# Side-chain changes in a minibinder against a DUF4845 domain-containing protein

The binder covered a long, mostly helical surface of its target, a DUF4845 domain-containing protein from Gammaproteobacteria. This surface ran from a hydrophobic stretch near the N-terminus to a more polar patch ending in a loop. All structures and binding outcomes described here were computed rather than measured.

Target sequence: MKSKQTQRGMGLLGLMFYIGMGGFGVYTLFALLPVYLEYFEVRSSMDSLKEGVSEGDLNSRRLKDLLLRRFQVNSIQHAGPQDITITPAQHHFQVGVSYEVRIPWFANIDLVTRFQHETQVTRP

Starting binder, 94 residues: GPPPTPEMQALIAEFKRLREKYKDDPDLYAVYSRQIDAVEALPDAGGDPDAQLERIYGRAIFYYYYVRIMHLLRRFFRLFFRLFRRFFRRFFGQ

In silico complex, binder last:
């Protein structure tokens, strides 16, 4: 009756593999967590521009400075001036942010996440 | 801009103390440095400074524990990988 010991050995190896996969999944999700939280804050900061702009001398430079100030207050570290694009149009400014975050993962492997969001701010 | 309030100055001083306390941990050092920068960027004419300071304080607490948990997870994963590799070699390599 030797097959039960073999089945238990294969079951234990399977259990170790399952725990490893689960643990690796949790580790990966935790590594990604602050990067996605920052992205949602970037989106919130951009979308709030629609509500905070009411003066008649608005231009692309002032809008960019306003957005960068909101990034600073919210401790956004992976999006900066080089990632912001503001395109003036006849009835609005098109505001876009595009950036990458490189996350050390394990060994010599990094994760790279790419984020993009655009919004429109009505010209006064 | 306007000068920092006494509450802002007190919080900056506390974050500087904590940053020095954890100077040997580059991740925690960076956490407190970023929150100091956030408080120093805070003086606005129209906001609710108490709510903004509370938010910054809560962020500091969140990232403190996040960094600590990530250090534990990385240590656990390294140990588990070493054990799994050793066990795997006994099962398939001998």
């Amino acid at each position: 009756m030797k097959s039960k010991q073999t089945q238990r050995g294969m079951g234990l190896l399977g259990l170790m593999f399952y725990i490893g996969m689960g643990g690796f999944g949790v580790y990966t999700l935790f590594a990604l967590l602050p990067v996605y939280l920052e992205y949602f804050e970037v989106r919130s900061s951009m979308d709030s521009l629609k509500e905070g702009v009411s003066e008649g001398d608005l231009n692309s430079r002032r809008l960019k400075d306003l957005l960068l100030r909101r990034f600073q207050v919210n401790s956004i570290q992976h999006a900066g001036p080089q990632d912001i694009t503001i395109t003036p149009a006849q009835h609005h400014f098109q505001v876009g942010v595009s950036y990458e975050v490189r996350i050390p993962w394990f060994a010599n492997i990094d994760l790279v996440t790419r984020f993009q969001h655009e919004t429109q701010v009505t010209r006064p | 801009g306007p000068p920092p309030t006494p509450e802002m100055q007190a919080l900056i001083a506390e974050f500087k103390r904590l940053r020095e306390k954890y100077k040997d941990d580059p991740d925690l050092y960076a956490v407190y440095s970023r929150q100091i920068d956030a408080v120093e960027a805070l003086p606005d004419a129209g906001g609710d400074p108490d709510a903004q300071l509370e938010r910054i304080y809560g962020r500091a607490i969140f990232y403190y524990y996040y960094v600590r948990i990530m250090h534990l997870l990385r240590r656990f994963f390294r140990l588990f990988f070493r054990l799994f590799r050793r066990f795997f070699r006994r099962f398939f390599g001998q």

In the starting model, the binder's long third helix lay along the hydrophobic stretch, from target Leu12 to Leu37. The beginning of that helix and the second helix met the polar patch, formed by target Glu41 and residues between Arg69 and Gln77. All changes were made in the binder.

## Candidate 1: Phe62→Met + Phe80→Tyr + Phe91→Ser

The predicted call for Phe62→Met + Phe80→Tyr + Phe91→Ser was no real difference. Met62 replaced the ring against target Leu37. Tyr80 still lay on target Met16 and Gly20, and added a hydrogen bond to the Met16 backbone. Ser91 gave up target Leu13, suggesting that this contact was dispensable or compensated. The starting design was retained.

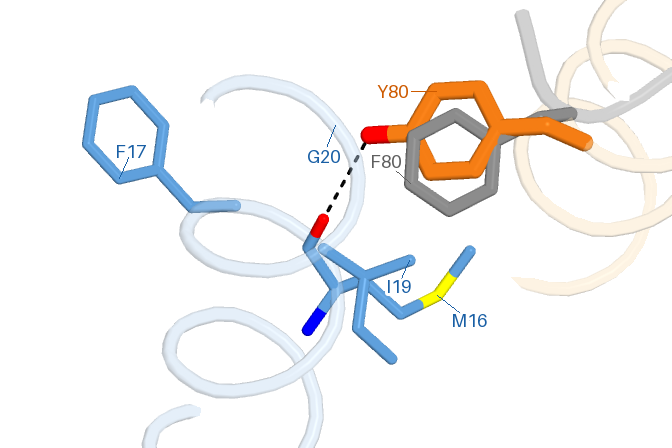
Phe80→Tyr beside target Met16, Phe17, Ile19 and Gly20, with the old side chain gray, the new one orange and target residues blue. Dashes in these pictures mark polar contacts in a single prediction; the text follows the consensus of the predictions, so the two can differ.

## Candidate 2: Ile69→Leu + Met70→Gln

When Ile69→Leu + Met70→Gln was put into the binder, predicted affinity held. Leu69 rested on target Phe30 as isoleucine had. Met70 had covered target Tyr27, Phe30 and Ala31, whereas the polar Gln70 only grazed Phe30. Binder Phe77 gained contact with target Tyr27, possibly offsetting the loss. Neither change was kept.

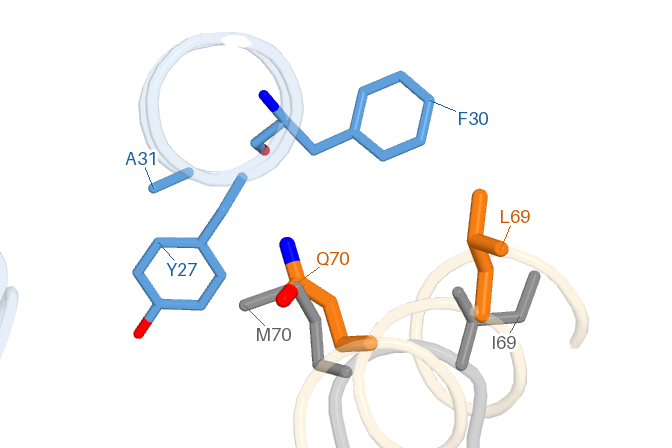
Ile69→Leu + Met70→Gln with target Tyr27, Phe30 and Ala31.

## Candidate 3: Arg59→Thr + Tyr63→Ile + Phe91→Met

In this binder, Arg59→Thr + Tyr63→Ile + Phe91→Met reduced predicted binding and was discarded. Arg59 had lain against target Asn74 and hydrogen-bonded to Ser75, while Tyr63 had covered target Pro34. Their shorter replacements made no stable contact, probably for lack of reach. Met91 shifted from target Leu13 to Gly9.

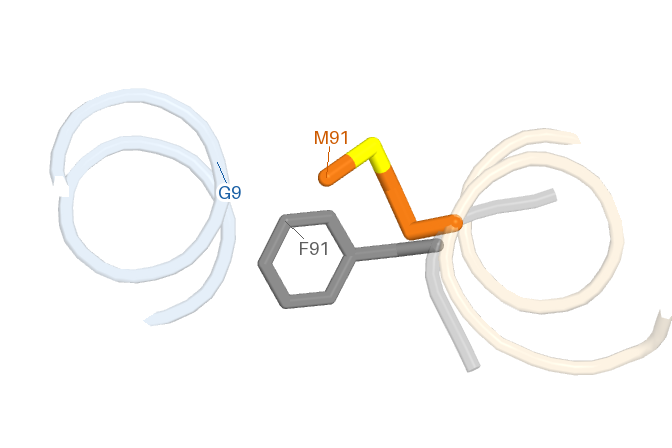
Phe91→Met near target Gly9, with the old binder superimposed on the new pose.

## Candidate 4: Arg55→Asn + Leu73→Phe

The binder bearing Arg55→Asn + Leu73→Phe was predicted to engage the target about as tightly as the best design so far. Asn55 lost arginine's salt bridge to target Glu41 and its hydrogen bond to Asn74. The larger Phe73 extended from target Phe30 onto Val26 and Tyr27, so added hydrophobic contact may have balanced the polar losses. The pair was not adopted.

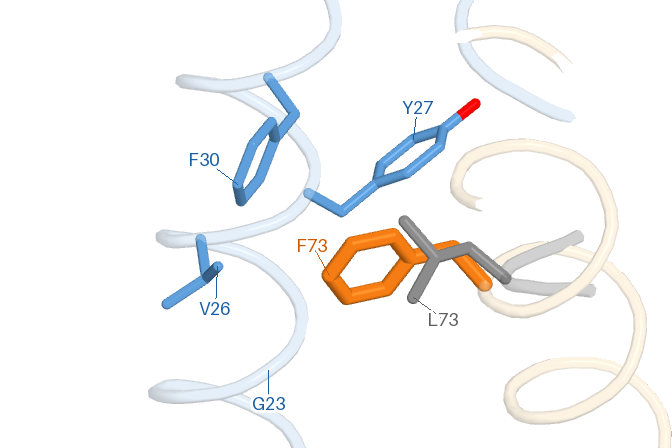
Leu73→Phe among target Gly23, Val26, Tyr27 and Phe30.

## Candidate 5: Arg34→Lys + Phe91→Tyr

Introduced into this binder, Arg34→Lys + Phe91→Tyr was neutral for predicted binding. Lys34, also long and cationic, preserved the packing and hydrogen bond with target Gln77. Tyr91 touched target Gly9 instead of Leu13, again suggesting a tolerant position. The starting design remained in place.

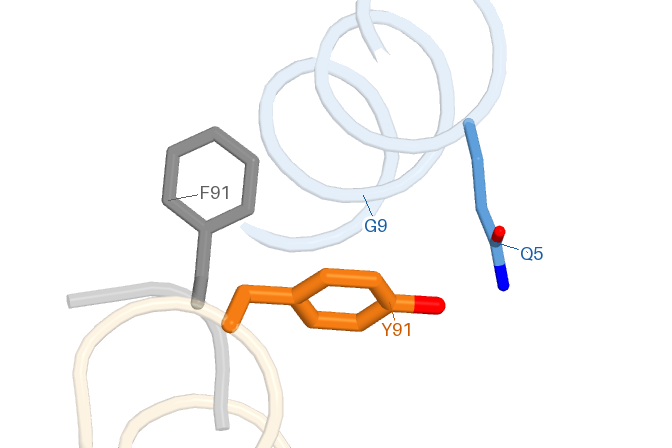
Phe91→Tyr near target Gln5 and Gly9, with the old binder superimposed on the new pose.

## Candidate 6: Arg55→Pro + Leu73→Thr

For Arg55→Pro + Leu73→Thr, computed affinity declined from the best design so far, and the pair was dropped. Pro55 lost the bonds to target Glu41 and Asn74, as Asn55 had, and proline can also distort a helix. The small Thr73 touched target Tyr27 instead of Phe30, which binder Ile69 also released. Either helix strain or the exposure of Phe30 could have been responsible.

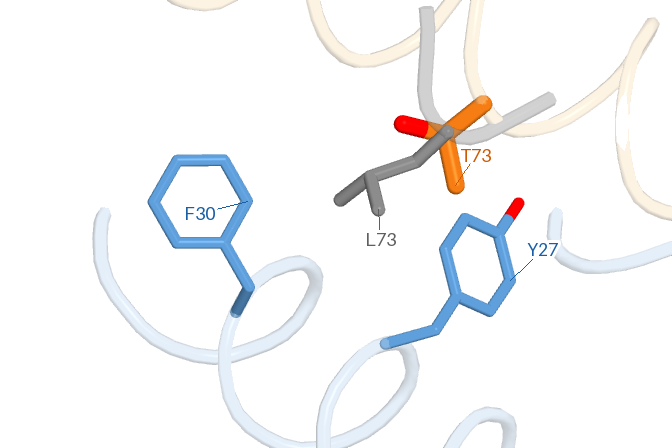
Leu73→Thr with target Tyr27 and Phe30.

## Candidate 7: Arg59→Ala + Ile69→Gln + Phe80→Tyr

The predicted call for Arg59→Ala + Ile69→Gln + Phe80→Tyr was weaker binding, and the set was discarded. Ala59 did not reach target Asn74 or Ser75, and the polar Gln69 left target Phe30. Tyr80 hydrogen-bonded to the target Met16 backbone but packed only against Gly20. Because tyrosine had been tolerated in candidate 1, the other changes were the likelier causes.

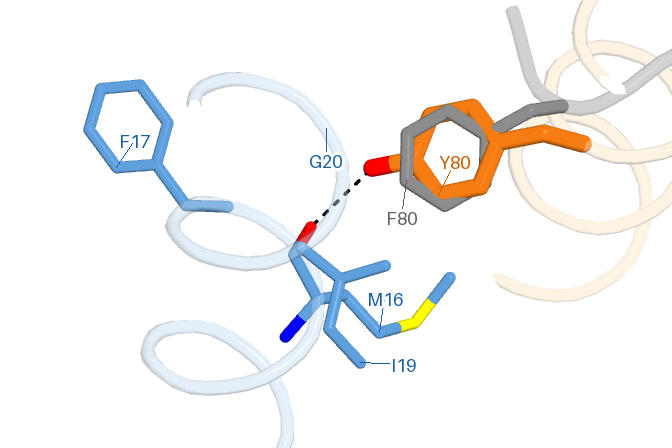
Phe80→Tyr beside target Met16, Phe17, Ile19 and Gly20.

## Candidate 8: Arg55→Lys + Phe87→Leu

When Arg55→Lys + Phe87→Leu was put into the binder, predicted affinity rose. Lys55 kept both the salt bridge to target Glu41 and the hydrogen bond to Asn74. Phe87 had spanned target Leu12, Leu13 and Met16, whereas the smaller Leu87 met only Met16. The contacts did not explain the gain. This candidate became the best design so far, and both changes were carried forward.

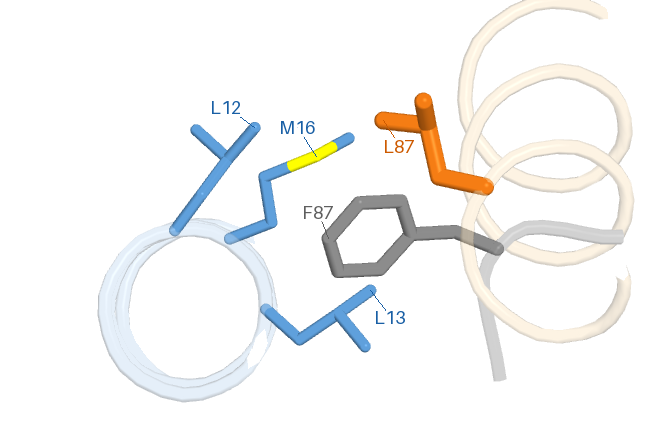
Phe87→Leu with target Leu12, Leu13 and Met16.

## Candidate 9: Arg34→Tyr + Ala41→Glu + Phe80→Lys

In this binder, Arg34→Tyr + Ala41→Glu + Phe80→Lys sharply reduced predicted binding and was rejected. Tyr34 stayed against target Gln77 but lost the hydrogen bond. The binder's new Glu41 extended beyond target Gln72 to Val73 and formed a salt bridge with Arg69. Lys80, however, left target Met16 and Gly20, and binder Leu83 and Phe84 also lost their hold. A charge facing this hydrophobic stretch plausibly cost more than the salt bridge returned.

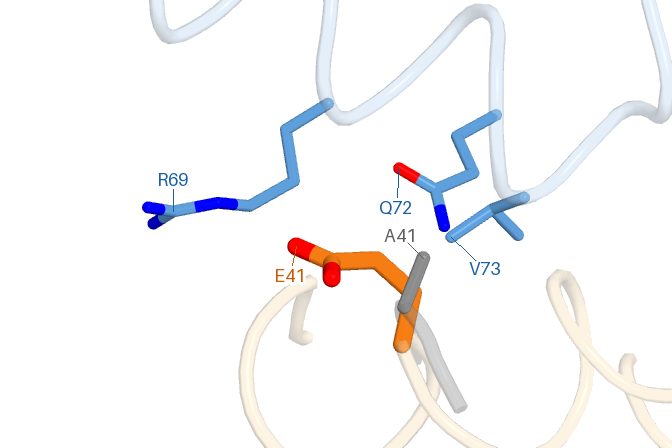
Ala41→Glu with target Arg69, Gln72 and Val73.

## Candidate 10: Asp37→Asn + Leu42→Ile + Asp44→Tyr

The binder bearing Asp37→Asn + Leu42→Ile + Asp44→Tyr was predicted to engage the target more tightly than the best design so far. Asn37 made a backbone hydrogen bond with target Gln72, which aspartate had only brushed, while Ile42 largely withdrew from target Val73. Tyr44 lay against target Arg69 without the former salt bridge; an aromatic ring can pair well with arginine. Binder Ala45 and Gln52 gained contact with target Arg70 and Val73, respectively, suggesting closer seating on this patch. No single change could be credited, and all three were carried forward.

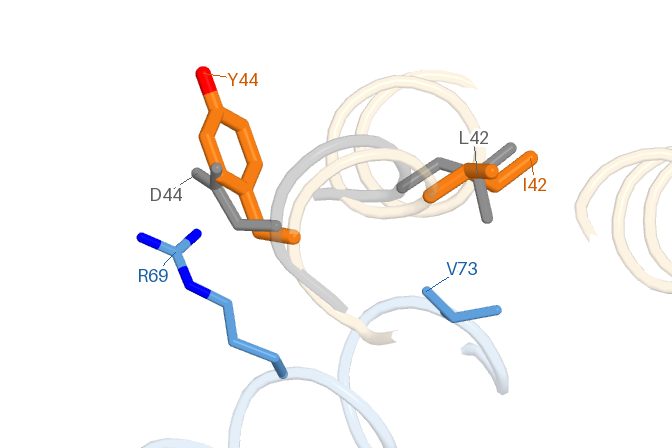
Leu42→Ile + Asp44→Tyr with target Arg69 and Val73.

## Candidate 11: Gln52→Leu + Leu73→Phe + Phe84→Asp

Introduced into this binder, Gln52→Leu + Leu73→Phe + Phe84→Asp was a setback for predicted binding and was not kept. Leu52 remained on target Val73, and Phe73 again spread from target Phe30 to Val26 and Tyr27. Asp84 abandoned target Leu13 and Met16, and binder Leu83, Phe91 and Phe92 also lost contacts. A carboxylate facing nonpolar side chains was the most likely cause.

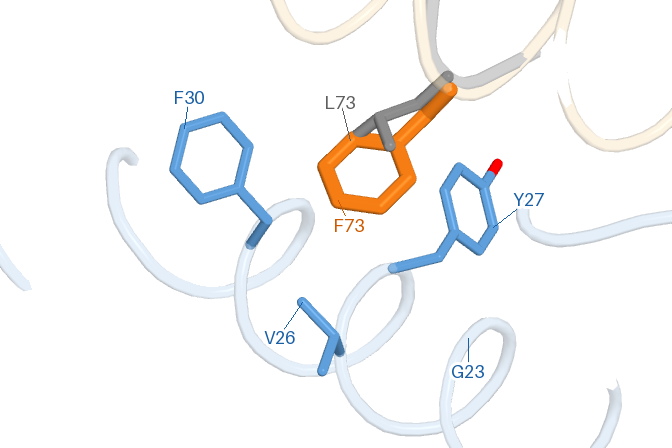
Leu73→Phe among target Gly23, Val26, Tyr27 and Phe30.

## Candidate 12: Ala41→Leu + Arg74→Tyr + Leu87→Phe

For Ala41→Leu + Arg74→Tyr + Leu87→Phe, computed affinity fell below that of the best design so far, which was retained. Leu41 kept target Gln72 but lost Val73, and binder Asn37, Tyr44 and Ala45 lost nearby contacts, as if the added bulk pushed the second helix away. Tyr74 lost arginine's marginal contact with target Tyr27. Phe87 regained target Leu12 and Leu13, but broader coverage there again accompanied the weaker prediction.

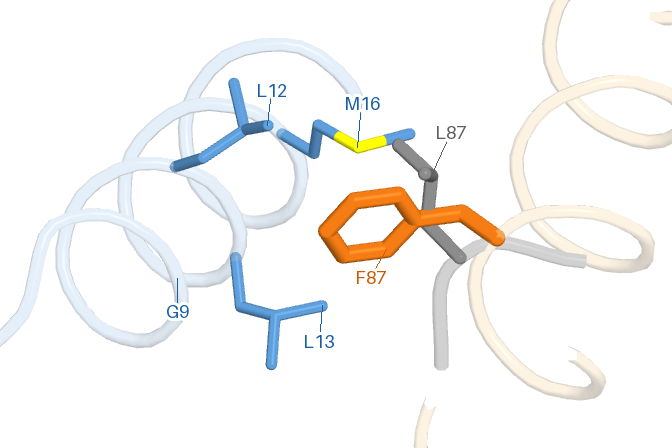
Leu87→Phe with target Gly9, Leu12, Leu13 and Met16.

## Candidate 13: Asn37→His + Ala38→Met + Phe80→Asn

The predicted call for Asn37→His + Ala38→Met + Phe80→Asn was much weaker binding, and the set was rejected. His37 lost the backbone hydrogen bond with target Gln72. Met38 reached past target Val73 to Asn74 and Ser75, while binder Gln35 and Arg59 lost their hydrogen bonds to Ser75, the arginine turning toward target Glu41. Asn80 scarcely met target Met16 and Ile19, where phenylalanine had been well seated. As in candidate 9, losing this ring coincided with a large decline, although crowding of the loop may have contributed.

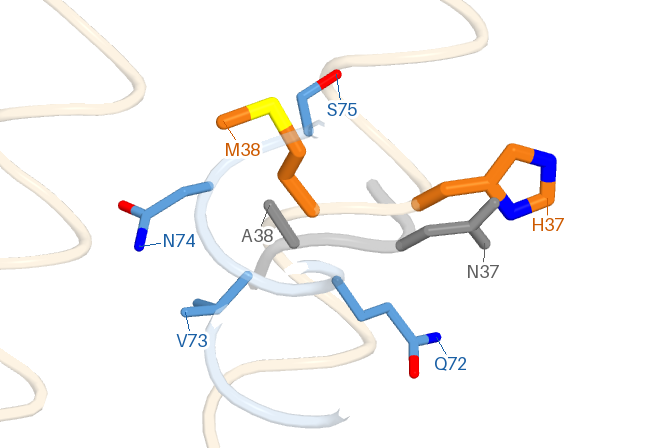
Asn37→His + Ala38→Met with target Gln72, Val73, Asn74 and Ser75.

## Candidate 14: Gln35→Asn + Arg59→Tyr

When Gln35→Asn + Arg59→Tyr was put into the binder, predicted affinity stayed about level. The shorter Asn35 lost the hydrogen bond to target Ser75. Tyr59 gave up arginine's contacts with target Val73, Asn74 and Ser75, but packed against and hydrogen-bonded to target Glu41. Unlike threonine or alanine, it was apparently long enough to find another partner. Neither change was adopted.

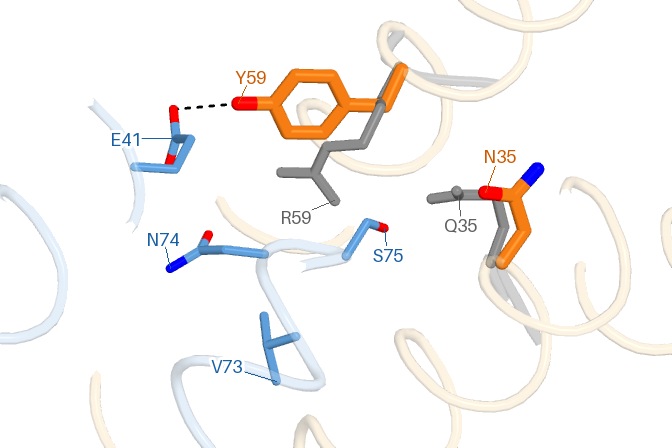
Gln35→Asn + Arg59→Tyr with target Glu41, Val73, Asn74 and Ser75.

## Candidate 15: Ala45→Lys + Tyr66→Asp

In this binder, Ala45→Lys + Tyr66→Asp lowered predicted binding and was discarded. Lys45 still touched target Arg70 and Val73, but lost Arg69 and the backbone hydrogen bond with Arg70. Asp66 kept target Pro34 but lost tyrosine's packing and hydrogen bond at Phe30. Both looked chemically mismatched, placing a positive charge beside arginines and a negative charge on a hydrophobic surface.

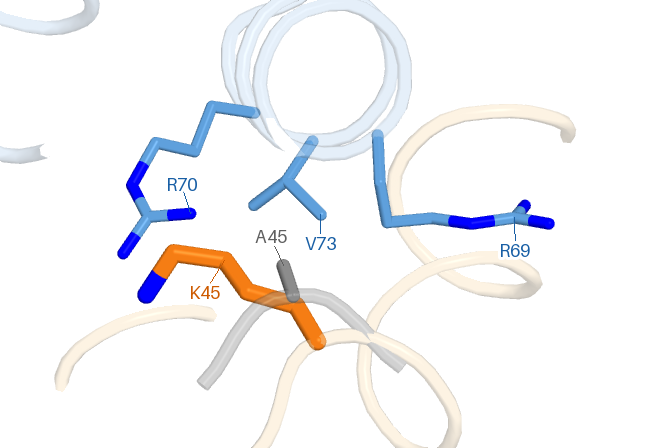
Ala45→Lys with target Arg69, Arg70 and Val73.

## Candidate 16: Gln35→His + Phe88→Gly

The binder bearing Gln35→His + Phe88→Gly was predicted to engage the target about as tightly as the best design so far. His35 preserved the hydrogen bond to target Ser75 and added packing against it. Position 88 only skimmed target Leu13 with either residue, so the ring had probably contributed little. The pair was not kept.

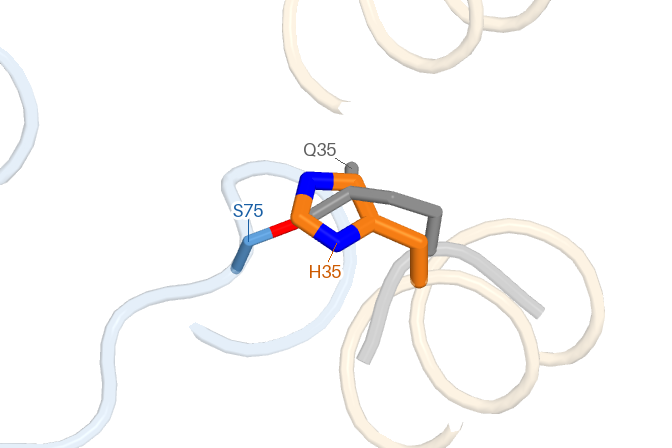
Gln35→His beside target Ser75.

## The final design

Candidate 10 was the best overall, with a confidently modelled interface and stronger predicted binding than the starting design. It carried Asp37→Asn + Leu42→Ile + Asp44→Tyr + Arg55→Lys + Phe87→Leu.

Final binder: GPPPTPEMQALIAEFKRLREKYKDDPDLYAVYSRQINAVEAIPYAGGDPDAQLEKIYGRAIFYYYYVRIMHLLRRFFRLFFRLFRRLFRRFFGQ

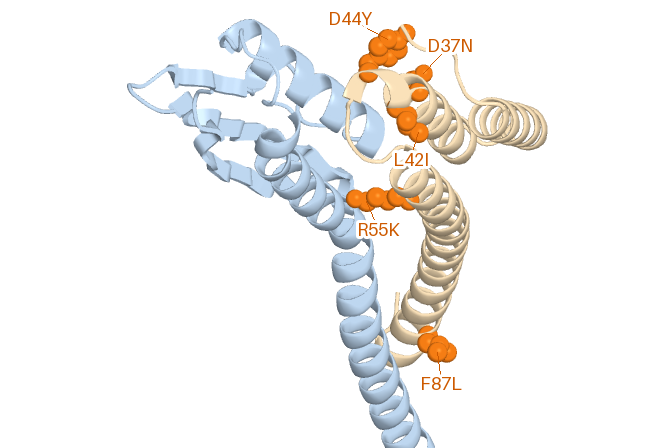
The whole final complex, with the target pale blue, the binder pale orange and side chains that differ from the start shown as orange spheres.

## What the target wanted from a binder

Since changes always came in groups, preferences at single positions remained inferences. Along the hydrophobic stretch, the predictions favored an aromatic ring at binder position 80, over target Met16 and Gly20, supported by Phe84 and the smaller Leu87. Around target Phe30 and Pro34, they favored Tyr63, Tyr66 and sizeable nonpolar residues at 69 and 73. Positions 62, 70, 88 and 91 appeared more tolerant.

At the polar patch, the predictions favored Lys55 opposite target Glu41 and a long hydrogen-bonding side chain, arginine or tyrosine, at 59. On the second helix, they favored Asn37, Ile42 and Tyr44 together, with alanines at 38, 41 and 45 close against target Val73.

The predictions argued against charged or small polar residues at 66, 80 and 84, short side chains at 59, proline at 55, and added bulk where the second helix lay closest to the target.